Side-chain replacements in a minibinder against an Anaerobacillus protein

The target is an Anaerobacillus protein containing a sporulation initiation phosphotransferase B C-terminal domain, and the sequence used may cover only one domain. The site is a mostly helical surface where leucines lie among polar and charged residues.

Target sequence: MKEDWNILQILRHSRHDWLNFVQLIKGNLALKKYDRIEEIIQEIVNQTQQESKLSNLHIPQLASELLVFNWEKNNLFQLEFEVLGPTKNLEAFEETLLHWFLDLANLLNTSCQQFAENHLLITIEVFDEDSLRINFDFHGFLLEVNTIKKFVENESSRNEQMELVEFYINNEEFYLVLKLM

Starting minibinder, 73 residues: PSELELIKDALFRILKRNGFEPEDLKYPGVLQAVARQIVQEFFDDDLSDEEFEEDIEYVVDVIKRNYDKIFNQ

Predicted starting complex, target first:
């Protein structure tokens, strides 16, 4: 279930993220690590660009879930996303993508080892044709994999507009590629 | 695990993630940045901004007081 976020909570979390970046820049400046400062600035630019691309895909419910995910308590992994390809209206795909994300995130939260470095990268690849590809690339430690395997196998076979392109899972990584048409 | 062990484990992860060495913690900017990230990992979103900043200062003091214990065994 989605958390109810008021605008003040959103702004507070955004402020804390900016303060983290500022403090890291000040720390590296004191250490004269100018190459690290350039890397941090580039990371901010890249993150902002990815957020803009996501916001332009006309999938506001999914976009909201991805944008606030790392602010939610009790998640056992960190989320990163990227959007590749041209701007396109993905409204028709939103319900399917949202369902997959929410259910998969919940399964990962029940399967991840607590206090490990768990990371999920979601890539939305938009093509010139009327299709898209979504990649889920997890690295970390999974204490249990069979529930995730069953979910992917069952859900990928239930939707004729979806093709399972690639799926691999073990206790340290999970990689899933879906094509929607 | 004890509070110190939880802070120590988070500290090592965060230092590695940001490319800092233990000696860099003598710079206030580095120590503040690391402590803030530690508090965010354990932070209850129901805390006020004042409580959040107090927790950061608490973690800063814990690291300072226990530096040798954490890094020099």
């Amino acid at each position: 279930m989605k958390e109810d976020w008021n605008i003040l909570q959103i702004l507070r979390h955004s402020r804390h993220d900016w303060l983290n970046f500022v403090q890291l820049i000040k720390g590296n400046l004191a250490l004269k690590k100018y190459d690290r400062i350039e890397e941090i600035i580039q990371e901010i630019v890249n993150q902002t660009q990815q957020e803009s691309k996501l916001s332009n895909l006309h999938i506001p419910q999914l976009a909201s879930e991805l944008l606030v995910f790392n602010w939610e308590k009790n998640n056992l992994f960190q989320l990163e996303f990227e959007v590749l390809g041209p701007t396109k209206n993905l409204e028709a795909f939103e319900e399917t993508l949202l369902h997959w994300f929410l259910d998969l995130a919940n399964l990962l939260n029940t399967s991840c080892q607590q206090f490990a470095e768990n990371h999920l990268l979601i890539t939305i690849e938009v093509f010139d044709e009327d299709s898209l590809r979504i990649n889920f690339d997890f690295h970390g430690f999974l204490l249990e994999v069979n529930t995730i395997k069953k979910f992917v196998e069952n859900e990928s076979s239930r939707n004729e507009q979806m093709e399972l392109v690639e799926f691999y899972i073990n206790n340290e990584e999970f990689y899933l590629v879906l094509k929607l048409m | 695990p004890s509070e110190l062990e939880l802070i120590k484990d988070a500290l090592f992860r965060i230092l590695k993630r940001n490319g800092f060495e233990p000696e860099d913690l003598k710079y206030p900017g580095v120590l503040q940045a690391v402590a803030r990230q530690i508090v965010q990992e354990f932070f209850d979103d129901d805390l006020s901004d004042e409580e959040f900043e107090e927790d950061i200062e608490y973690v800063v003091d814990v690291i300072k007081r226990n530096y040798d214990k954490i890094f020099n065994q």

Every structure and outcome here comes from a predictive model, and none from a binding experiment. Each trial modifies the best design so far, called the template, and is compared with it.

Trial 1 makes the replacement G19Q in a binder loop, where the glycine backbone hydrogen-bonds to target K33. Predicted affinity rises sharply, and the variant becomes the template. Glutamine keeps the backbone bond and also rests against target R36, so it probably supplies contact surface that glycine cannot.

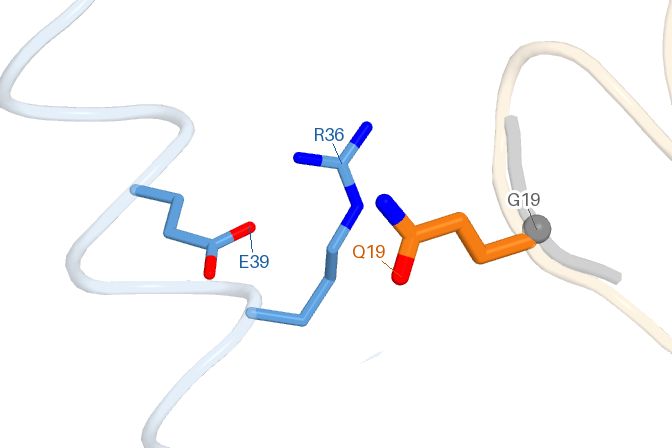
Binder G19Q near target R36 and E39, with the old side chain gray, the new one orange and target residues blue. The close-ups each come from a single predicted structure, whose polar contacts are dashed; the text counts only contacts that most of the models share.

Trial 2 combines L6Y in helix 1 with D24F in helix 2. The leucine grazes target F115, while the aspartate touches target L31 and forms a salt bridge with K33. The pair comes out behind in the prediction and is dropped. The tyrosine lies against target F115, and the phenylalanine against L31 and K33. These contacts may not repay the lost salt bridge, though either replacement could be responsible.

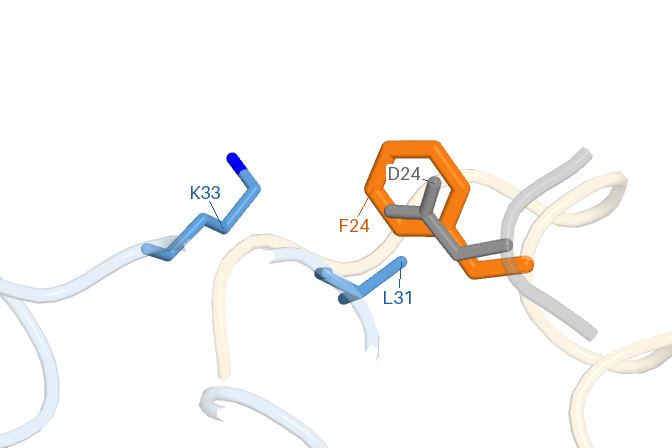
Binder D24F beside target L31 and K33.

Trial 3 introduces D49Q in helix 4, where the aspartate forms salt bridges with target R12 and R15 and a hydrogen bond with H16. The replacement is expected to hurt, so the template stands. Glutamine only brushes target R15 and H16, suggesting that this basic patch needs a negative charge as well as polarity.

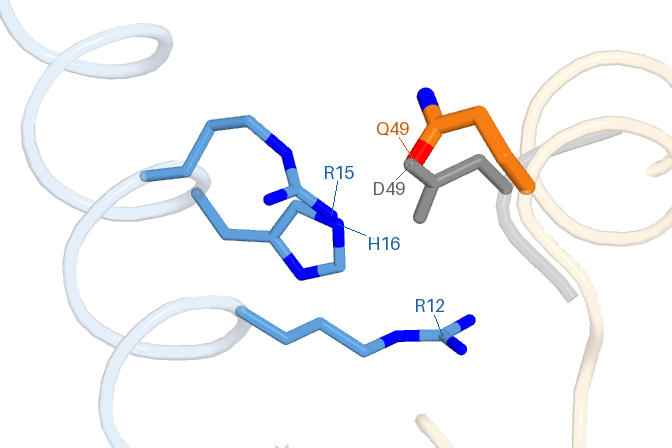
Binder D49Q with target R12, R15 and H16.

Trial 4 reverses a charge with R36E in binder helix 3, where the arginine lies against target L19 and N20. Predicted affinity is about level, and the arginine stays. Glutamate still touches target N20, which gains hydrogen bonds from binder Q37 and the A33 backbone but loses its bond to binder Q40. The gains and losses may cancel.

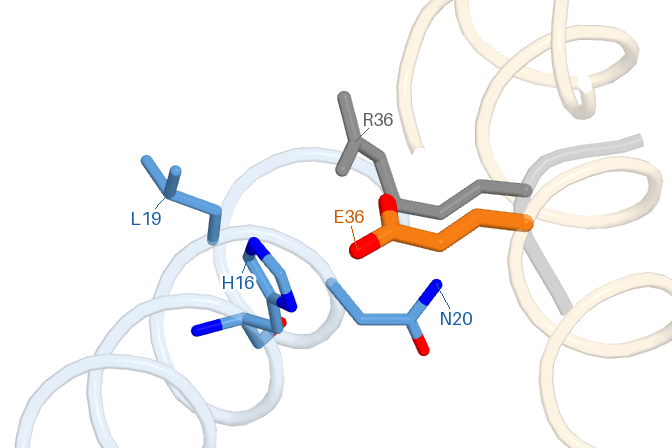
Binder R36E with target H16, L19 and N20.

Trial 5 tests A33E in helix 3, at an alanine nestled against target Q23 and L24. By the model, the variant is far less likely to bind, and it is discarded. No reliable bound arrangement emerges, plausibly because a carboxylate is costly to bury beside a leucine.

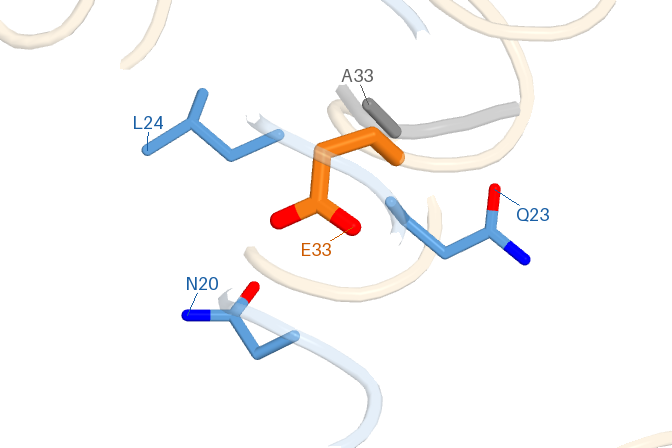
Binder A33E with target N20, Q23 and L24.

Trial 6 pairs D24T with D45T. Binder D24 contacts target L31 and K33, and the loop residue D45 bonds through its backbone to target R12. The prediction hardly moves, and neither replacement is kept. T24 retains target L31 without the K33 salt bridge, T45 only skims target R12 and H13, and binder R13 loses its packing against target E117. Neither aspartate appears essential.

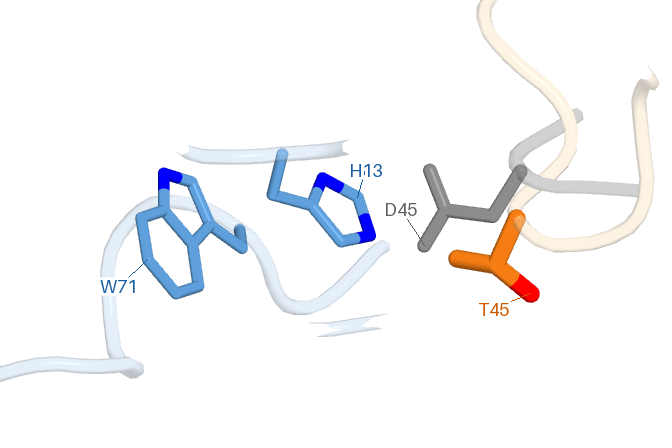
Binder D45T near target H13 and W71.

Trial 7 makes A33I, at the alanine facing target Q23 and L24. The variant roughly ties with the template in the prediction and is not adopted. Isoleucine touches the same residues, while binder R36 leaves target L19 and N20 to hydrogen-bond with Q23. Some extra bulk evidently fits, which points to charge as the likelier problem with glutamate.

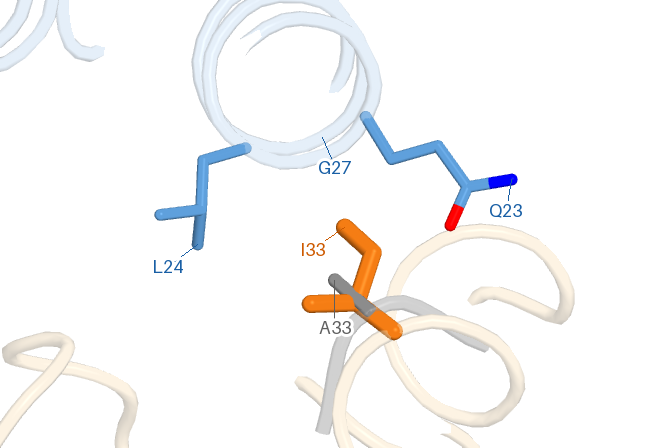
Binder A33I with target Q23, L24 and G27.

Trial 8 alters two loop residues with F20S and L47D. The phenylalanine sits against target L24, N28 and L31, and the leucine backbone bonds to target R12. Predicted affinity falls, so both original residues remain. D47 preserves the backbone bond, but serine scarcely reaches target L24, and binder Q19 loses its bond to target K33. Despite new contacts elsewhere, uncovering the target leucines is a likely cost, although F20S is not tested alone.

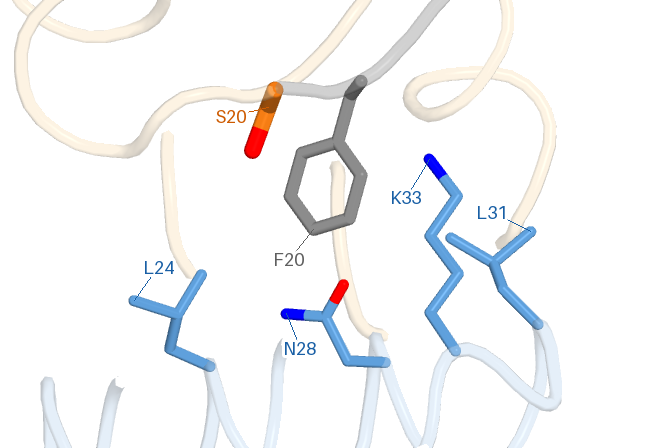
Binder F20S with target L24, N28, L31 and K33.

Trial 9 joins D9M in helix 1 to F42L in helix 3, neither old residue having a persistent target contact. The pair is superior by the score and enters the template. Methionine settles against target F115, leucine lightly touches target K73, and the binder F43 backbone gains a hydrogen bond to that lysine. A flexible nonpolar chain suits an aromatic ring, but the credit cannot be divided.

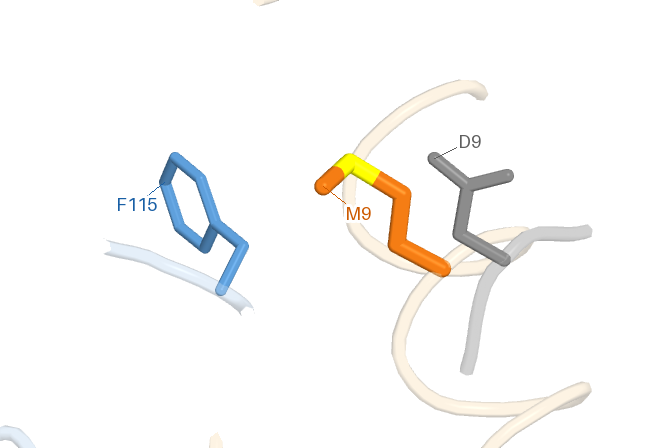
Binder D9M beside target F115.

Trial 10 places Q32R in helix 3, where glutamine makes only glancing contact with target Q23. Predicted affinity is essentially unchanged, and the template is retained. Arginine makes the same marginal contact, so the position seems peripheral.

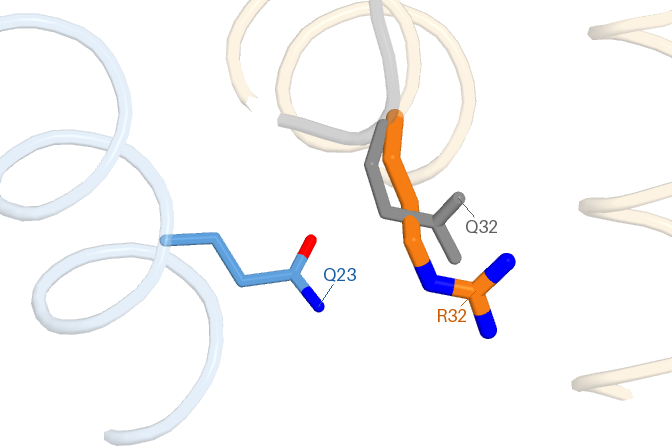
Binder Q32R beside target Q23.

Trial 11 combines A33L, at the alanine against target Q23 and L24, with D55N, at a helix 4 residue lacking any lasting target contact. The variant is inferior by the score and is set aside. Leucine keeps the alanine's partners, and N55 remains unengaged. Binder R36 shifts as it does with isoleucine, and binder Q19 loses its bond to target K33. Leucine's shape may fit less well, but an effect of D55N cannot be excluded.

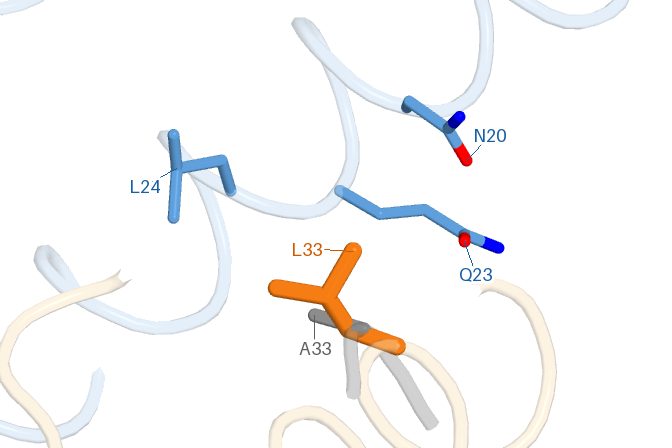
Binder A33L with target N20, Q23 and L24.

Trial 12 makes V30F in helix 3, where valine lies against target G27 and L31. Predicted affinity falls steeply, and valine stays. The model cannot place the binder with confidence. The target glycine probably lets the helices approach so closely that a phenyl ring has no room.

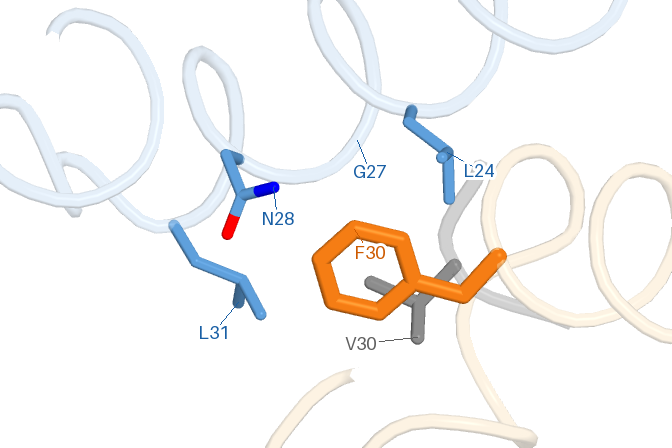
Binder V30F with target L24, G27, N28 and L31.

Trial 13 introduces Q37W in helix 3, at a glutamine that just reaches target N20 and L24. This replacement is expected to hurt greatly and is rejected. Tryptophan presses against target N20, and binder D45 loses contact with target H13. The large ring may disturb how the binder sits, though these changes hardly explain so large a drop.

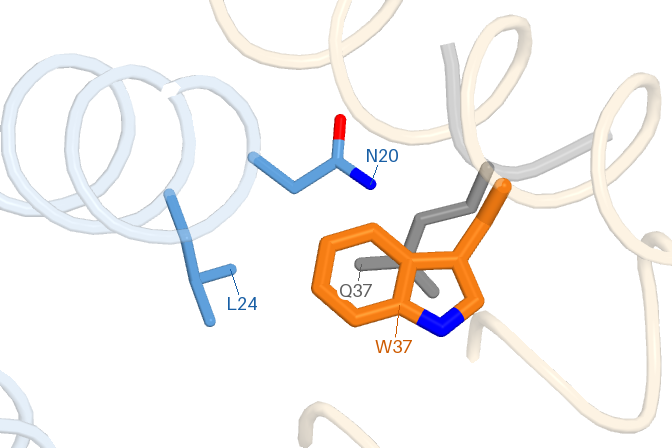
Binder Q37W beside target N20 and L24.

Trial 14 tests Y27E, at a loop tyrosine resting on target L31. The variant is more likely to bind, by the model, and becomes the template. Glutamate touches target A30 and L31, while binder Q19 loses its bond to target K33. Nearby target lysines might favor the negative charge, but no new salt bridge appears and the cause is uncertain.

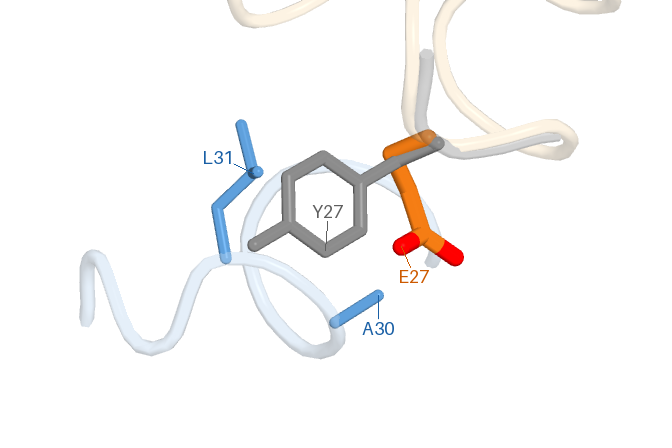
Binder Y27E beside target A30 and L31.

Trial 15 pairs G29L with R36Q in binder helix 3. The glycine has no stable target contact, whereas the arginine touches target L19, N20 and Q23, hydrogen-bonding to Q23. The pair comes out ahead in the prediction and is kept. Leucine meets target K26, and glutamine bonds to the target H16 backbone while touching N20. Binder A33 gains contact with target L24 as binder N18 loses it, and binder D49 gives up its salt bridge to target R12. The hydrogen bonds to target N20 rearrange as in trial 4, which brings no gain, so the benefit may lie in the leucine contact, the new H16 bond or both.

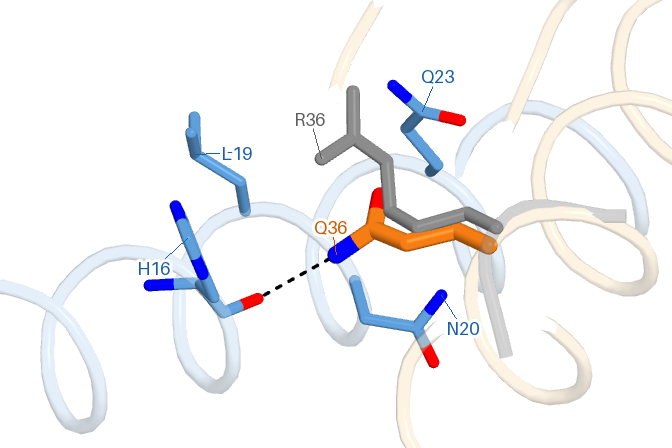
Binder R36Q with target H16, L19, N20 and Q23.

The best design carries D9M, G19Q, Y27E, G29L, R36Q and F42L. It comes out far ahead of the start in the prediction, with a confidently modelled interface.

Final sequence: PSELELIKMALFRILKRNQFEPEDLKEPLVLQAVAQQIVQELFDDDLSDEEFEEDIEYVVDVIKRNYDKIFNQ

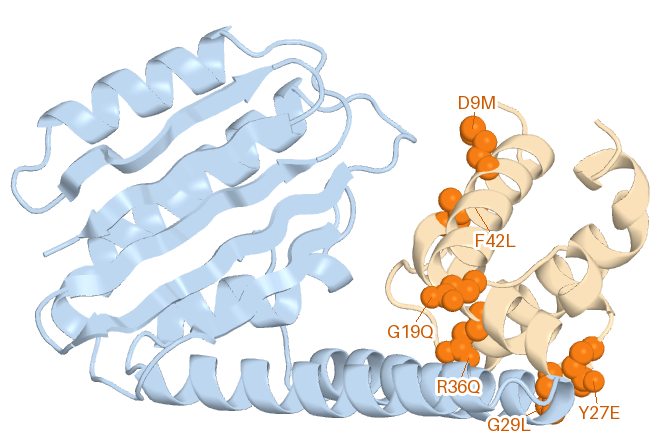
The final complex, with the target pale blue, the binder pale orange and side chains that differ from the start as orange spheres.

The predictions favor a binder that covers target L24, G27 and L31 with closely fitting nonpolar side chains: an aromatic F20, a compact V30 and an uncharged residue at 33, where alanine suffices. Around this core they favor glutamine at binder position 19, glutamate at 27, glutamine at 37 beside target N20, and an acid at 49 facing target R15. Binder M9 against target F115, binder L29 against target K26, and binder Q36 are supported only as parts of paired replacements. The changes to avoid are a negative charge at binder position 33, large rings at 30 or 37, loss of the charge at 49 and, probably, a small polar residue at 20.